The target is a VOC domain-containing protein.

Target sequence: MKPALFEHVNVTVSDPKKTAAMLVDLFGWHVRWEGPAKYDGYTVHVGTDDEYIALYALPKQDRMDEESYYRTGAVNHFGILVEDLDAAEQRILKSGLKTHSHQTYDPGSRFYFHDHDGIEWEIVSYV

Starting minibinder: NLLDYKKVKTLKDLVPVFKVLKEAIESGDYENLKKFYDNINELQKRLESLDISEEVSSNAGRAIGIVAAAYKGKMTEDRLKKLKEYIAFLEKQ

Co-folded model of the target and the binder:
Amino acid sequence: MKPALFEHVNVTVSDPKKTAAMLVDLFGWHVRWEGPAKYDGYTVHVGTDDEYIALYALPKQDRMDEESYYRTGAVNHFGILVEDLDAAEQRILKSGLKTHSHQTYDPGSRFYFHDHDGIEWEIVSYV
Amino acid sequence: NLLDYKKVKTLKDLVPVFKVLKEAIESGDYENLKKFYDNINELQKRLESLDISEEVSSNAGRAIGIVAAAYKGKMTEDRLKKLKEYIAFLEKQ
Repeated sequence: MKPALFEHVNVTVSDPKKTAAMLVDLFGWHVRWEGPAKYDGYTVHVGTDDEYIALYALPKQDRMDEESYYRTGAVNHFGILVEDLDAAEQRILKSGLKTHSHQTYDPGSRFYFHDHDGIEWEIVSYV
Repeated sequence: NLLDYKKVKTLKDLVPVFKVLKEAIESGDYENLKKFYDNINELQKRLESLDISEEVSSNAGRAIGIVAAAYKGKMTEDRLKKLKEYIAFLEKQ
């Protein structure tokens, strides 16, 4: 049986265009599509040709609280695979974001950063 | 034995570990690099238990990552330069 592929996730953000611009700059992704979405919202699809994040906003939304780790069904972070962990970190630092929690556990190395909405990104490399 | 991570109780104990590993990288000492890698999760857990700042912990974590890359045959001149910088930073703490 050919396994199904993870194709996208939908995430509420404060400003889909702002987050998309960050992800284009940091990860080399591209905007696949953008436009009106459910409930008079707006969405930007950003990623590669194969996978993407659907960034979604309504005119008004609440910030997710800091207790996501205590909530069933919450997402704690998104993992992003890169080949060159140090190069990825330098791009993130140059953009004015802070990195933290550099850890190496077999088989990989990773670090984390939080974006302007408090979304946690794990950057990981297995090389 | 410096690669016995149970004996690492402070940052001062950790710095010699990284120096031994840097020398192993420079001399091609696969046995020491393998011993490091076989116990890498213990080293990382020990690092996380130390009473040190996030900045110090992250620089040590970055150093561990470079030594792991060296064991996997992925060492570069840039990585070696960065490893030396991280060790120097840790020594000054």

All structures and binding changes described here were predicted by a computational model, and none was measured.

## Variant 1

Introduced into the starting design, Asn41Glu/Gly61Ala produced a loss in predicted binding. Asn41, on binder helix 2, had rested against target Tyr105 and hydrogen-bonded to the backbone of Asp106, while Gly61 on helix 3 had grazed target His102 and Thr104. The variant could not be placed reliably, so its contacts were unknown. Charge repulsion near Asp106 or crowding at position 61 may have been responsible. Neither mutation was kept.

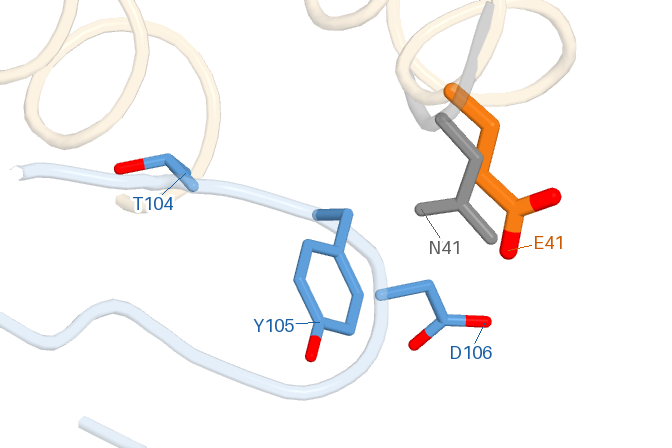
Asn41Glu beside target Thr104, Tyr105 and Asp106, with the old side chain in gray, the new one in orange and target residues in blue. Throughout, dashed lines are the polar contacts of just the one model drawn; only those that persist from model to model count as bonds in the text.

## Variant 2

Predicted affinity improved after Ile64Leu/Met75Ile. Leu64 on helix 3 lay against target Thr104, as isoleucine had, and loop position 75 made no lasting contact with either side chain. Elsewhere, binder Lys72 gained contacts with target Tyr126 and Val127, and Arg62 packed against target Glu89, while Glu54 and Ile40 lost contacts. The binder may have settled differently, but neither mutation could be credited alone. This variant became the current lead.

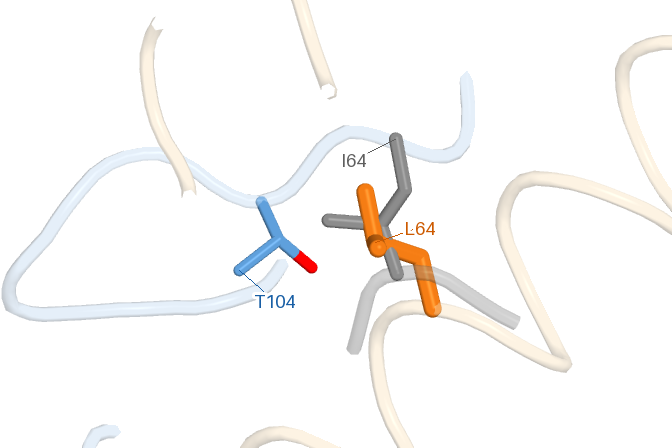
Ile64Leu next to target Thr104.

## Variant 3

For modelled binding, Arg79Ile was strongly detrimental. Arg79 on helix 4 had formed salt bridges with target Asp84 and Asp86, whereas isoleucine had no persistent partner. Binder Lys72 also lost its contacts with target Tyr126 and Val127, and new contacts from Glu54 and Ser58 did not compensate. This acidic patch appeared to need a long, positively charged side chain, and Arg79 was retained.

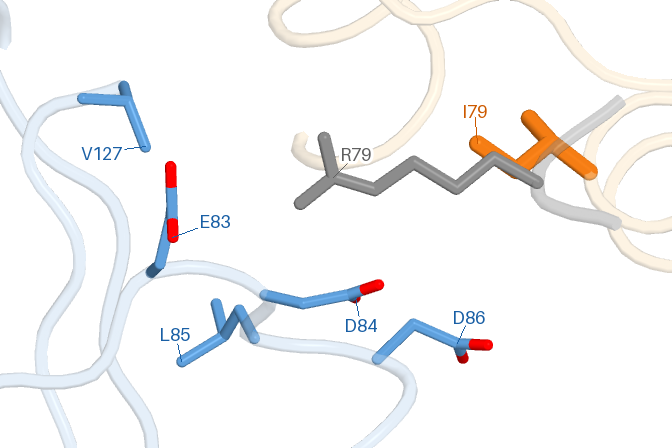
Arg79Ile with target Glu83, Asp84, Leu85, Asp86 and Val127.

## Variant 4

In the current lead, Ile40Val produced a gain in predicted binding. Isoleucine at this helix 2 position had touched only target Thr104, while valine nestled against both Thr104 and Asp106. Valine keeps the branched, nonpolar shape with one carbon fewer, which may have let the helix fit more closely. The mutation was carried forward.

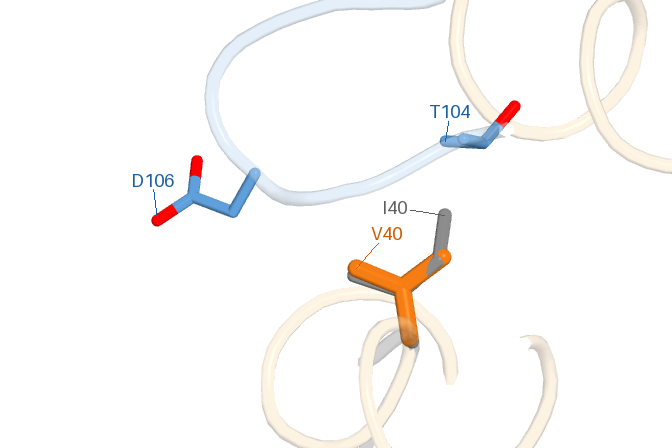
Ile40Val beside target Thr104 and Asp106.

## Variant 5

Computed affinity fell sharply after Val40His/Lys72Asn. His40 stayed against target Thr104 and hydrogen-bonded to Asp106, but binder Tyr37 lost its hold on that aspartate, and Ser58 lost its bond to target His102. On helix 3, Lys72 had hydrogen-bonded to the backbones of target Pro107 and Tyr126, whereas the shorter Asn72 kept only the contact with Val127. Either histidine's bulk or asparagine's limited reach could have caused the loss. Both were discarded.

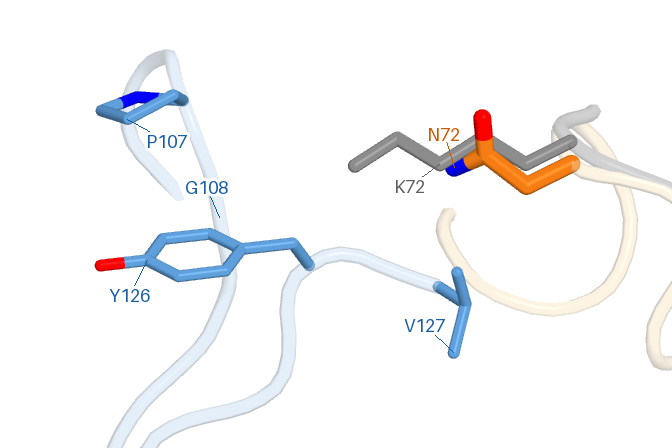
Lys72Asn with target Pro107, Gly108, Tyr126 and Val127.

## Variant 6

For predicted binding, Gln44Tyr/Glu48Gln was detrimental. On helix 2, Gln44 had lain along target Gln103, Thr104 and Tyr105 and hydrogen-bonded to the Thr104 backbone. Tyrosine kept only the packing with Gln103 and Tyr105. Glu48 had hydrogen-bonded to those same residues, but Gln48 disengaged. Helix 3 gained hydrogen bonds, yet these apparently did not replace the polar pairing along this target strand. The current lead was unchanged.

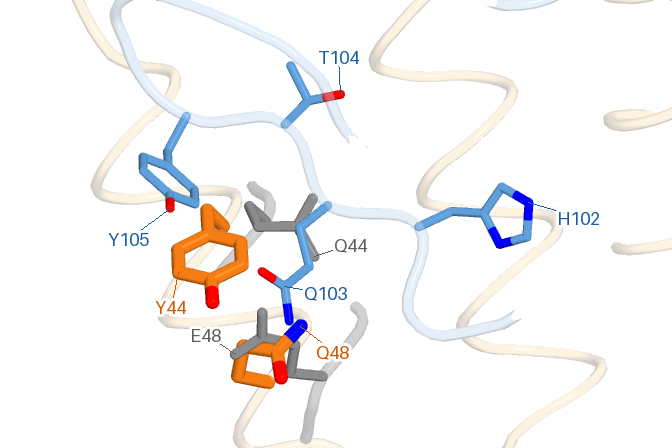
Gln44Tyr/Glu48Gln along target His102, Gln103, Thr104 and Tyr105.

## Variant 7

Added to the current lead, Gly65Ala produced a gain in modelled binding. Gly65 on helix 3 had skimmed target Thr104 and Ser109, and alanine also brushed Leu85. Binder Tyr86 gained packing against target Asp86. The methyl group may have filled a small gap, and alanine also favors a helix more than glycine does. This variant became the current lead.

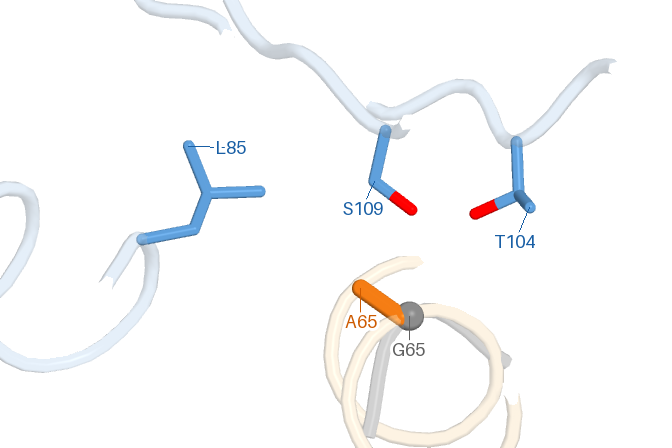
Gly65Ala among target Leu85, Thr104 and Ser109.

## Variant 8

Predicted affinity was essentially unchanged after Lys35Glu. Neither side chain at this helix 2 position engaged the target, which probably explained why reversing the charge mattered so little. The mutation was not kept.

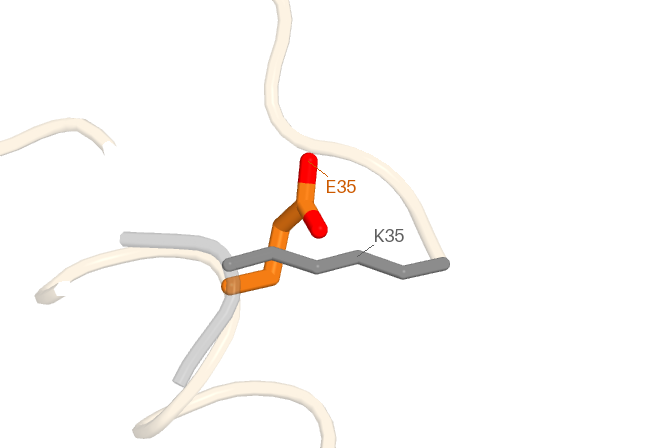
Lys35Glu, with no target residue near enough to show.

## Variant 9

For computed binding, Glu54Met was neutral. Glutamate on helix 3 had only grazed target His100, and methionine did the same. A nonpolar side chain seemed to find little to bury at this edge of the interface, and Glu54 stayed.

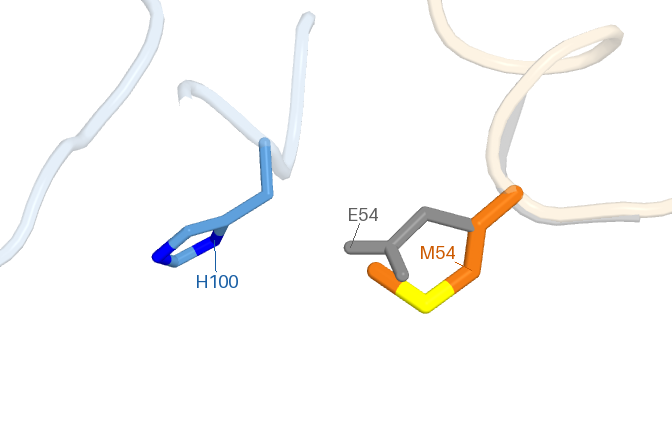
Glu54Met near target His100.

## Variant 10

Introduced into the current lead, Ala65Lys produced a large loss in predicted binding. Where alanine had made light contact, lysine pressed against target Leu85 and Ser109 and formed a salt bridge with Asp86, as did binder Arg79. However, binder Tyr86 lost its hydrogen bonds to target Asp86 and Gln90, along with its packing. The long, charged side chain probably crowded a tight site and displaced a more useful interaction. Ala65 was retained.

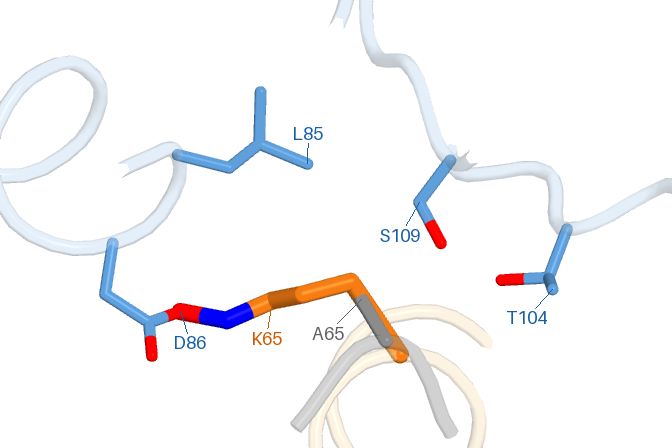
Ala65Lys with target Leu85, Asp86, Thr104 and Ser109.

## Variant 11

Modelled affinity was reduced after Asn41Gly/Ala69Lys. Gly41 lost asparagine's hydrogen bond to the target Asp106 backbone and kept only a faint contact with Tyr105. On helix 3, Lys69 hydrogen-bonded to the backbone of target Val127, which alanine had merely brushed. Binder Lys74 lost its contact with Val127, and Tyr86 loosened from target Asp86 and Gln90. The new bond apparently did not offset these losses, though the mutations' effects could not be separated. Neither was kept.

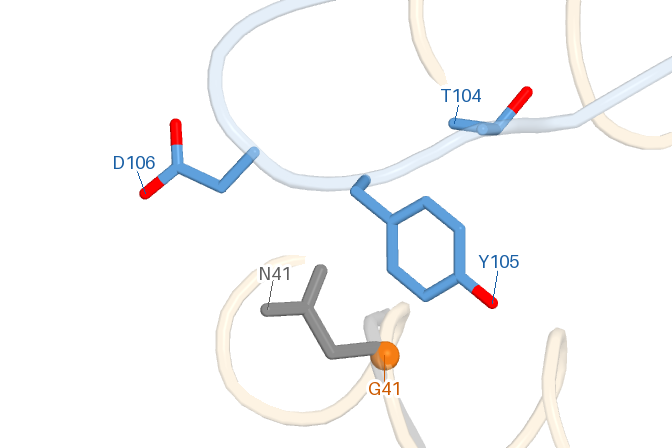
Asn41Gly beside target Thr104, Tyr105 and Asp106.

## Variant 12

For predicted binding, Glu54Lys was neutral. Lysine gave up glutamate's marginal contact with target His100 and found no other partner. With acidic, nonpolar and basic side chains all faring alike, position 54 appeared to contribute little. The current lead stood.

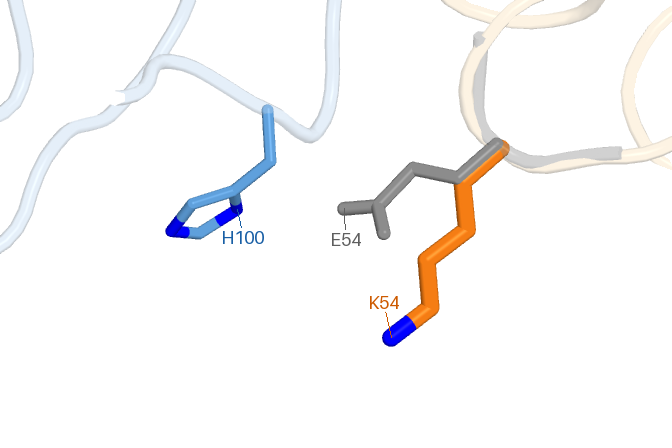
Glu54Lys near target His100.

## Variant 13

In the current lead, Lys35Glu/Asp38Glu produced no net change in computed binding. Both helix 2 positions stayed clear of the target before and after, so the altered charge and length presumably had little to act on. The pair was not carried forward.

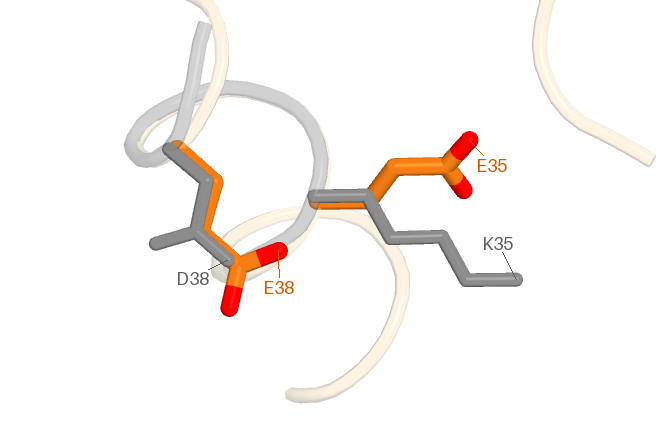
Lys35Glu/Asp38Glu, with no target residue close enough to draw.

## Variant 14

Predicted affinity dropped after Leu64Gly. Leucine had sat against target Thr104, which glycine hardly reached. Binder Glu48 lost its hydrogen bond to target Gln103 and Tyr86 lost contacts with target Asp86 and Gln90, although Arg62 gained a bond to target His102. Removing the side chain probably left a gap and made helix 3 more flexible. Leu64 was retained.

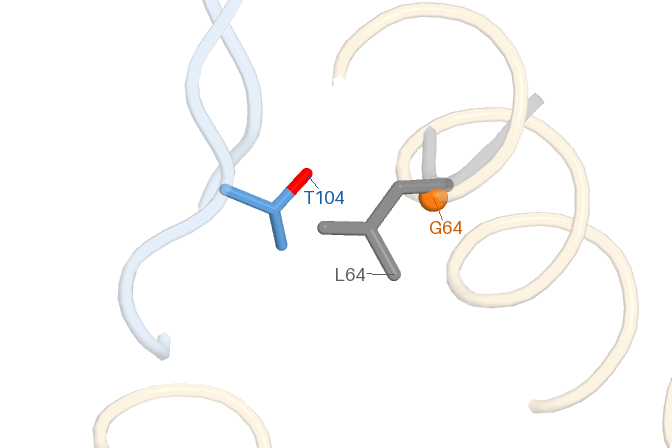
Leu64Gly next to target Thr104.

## Variant 15

For modelled binding, Lys82Phe was strongly detrimental. Lys82 on helix 4 had only skirted target Asp86 and Gln90, and phenylalanine made no lasting contact. Helix 3 gained hydrogen bonds, but binder Arg62, Leu64 and Tyr86 lost contacts with target Glu89, Thr104 and Asp86, respectively. Lysine's own light contacts did not explain so large a loss, though its charge may have complemented the acidic surface nearby. The mutation was discarded.

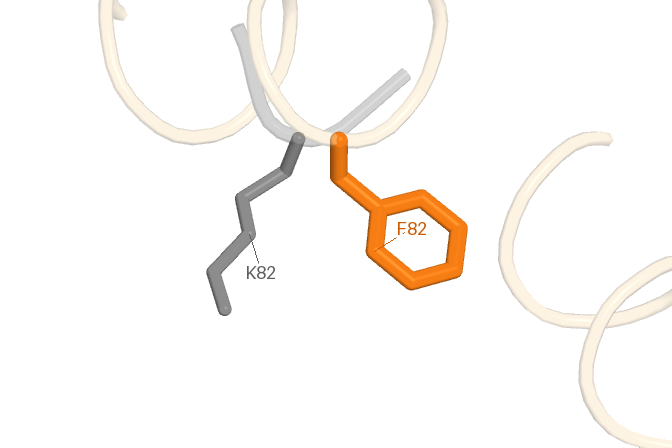
Lys82Phe, with the old binder laid onto the new pose and no target residue near enough to show.

## Variant 16

Added to the current lead, Lys35Glu/Asp78Glu produced no net change in predicted binding. Like position 35, position 78 on helix 4 had no stable target partner with either side chain. Binder Lys82 moved against target Gln90 without evident benefit, and neither mutation was kept.

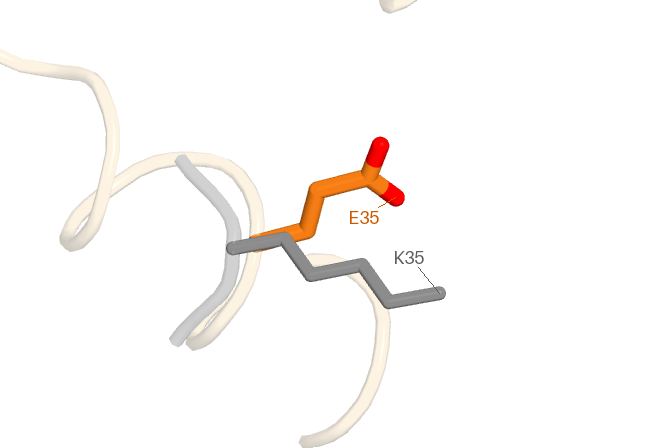
Lys35Glu, with no target residue within drawing range.

## Variant 17

Computed affinity was greatly reduced after Arg62His/Ala65Glu. Arg62 on helix 3 had formed a salt bridge with target Glu89, hydrogen-bonded to Thr99 and leaned on His102, while Ala65 had sat lightly by target Leu85, Thor104 and Ser109. No reliable bound arrangement emerged, so the new contacts were unknown. Histidine lacks arginine's reach and dependable charge, and glutamate would bring bulk and negative charge near target Asp86, so either could have been responsible. Both were discarded.

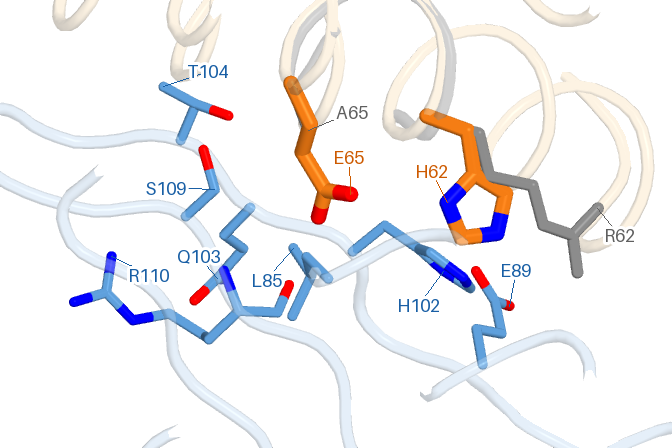
Arg62His/Ala65Glu laid onto the earlier design's pose, with target Leu85, Glu89, His102, Gln103, Thr104, Ser109 and Arg110.

## Final design

The best design was variant 7, which carried Ile40Val/Ile64Leu/Gly65Ala/Met75Ile. It was predicted to bind far better than the starting design, with a confidently modelled interface.

Final sequence: NLLDYKKVKTLKDLVPVFKVLKEAIESGDYENLKKFYDNVNELQKRLESLDISEEVSSNAGRALAIVAAAYKGKITEDRLKKLKEYIAFLEKQ

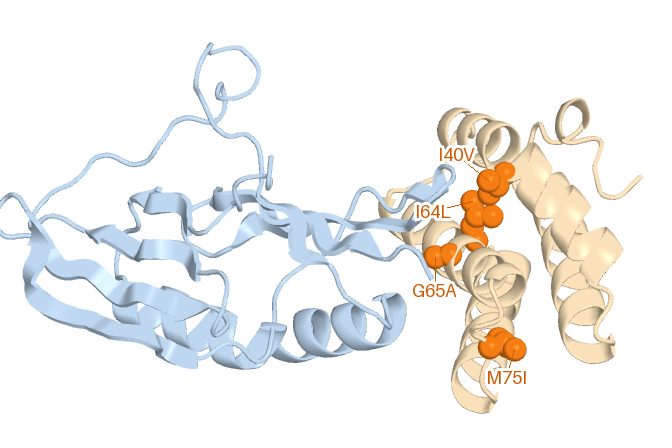
The final complex, with the target in pale blue, the binder in pale orange and side chains that differ from the start as orange spheres.

The predictions favored a polar face on binder helix 2 along target residues Gln103 to Asp106, with hydrogen bonds from Tyr37, Asn41, Gln44 and Glu48 and packing from Lys45. Around target Thr104 they favored closely sized nonpolar side chains: valine at binder position 40, leucine rather than glycine at 64, and alanine at 65.

Long, basic side chains suited the surrounding surface, with binder Arg62 facing target Glu89, Arg79 facing target Asp84, and Lys72 and Lys74 reaching the target's C-terminal end. Binder Lys82 was also worth keeping despite its light contact. Binder Ser58 bonded to target His102, and Tyr86 to target Asp86 and Gln90. Support for several of these residues came only from contacts or paired mutations.

Binder positions 35, 38, 54 and 78 tolerated the substitutions tried. The predictions argued against large charged residues at 65, hydrophobic replacements at 79 or 82, and new polar contacts that came at the expense of existing ones.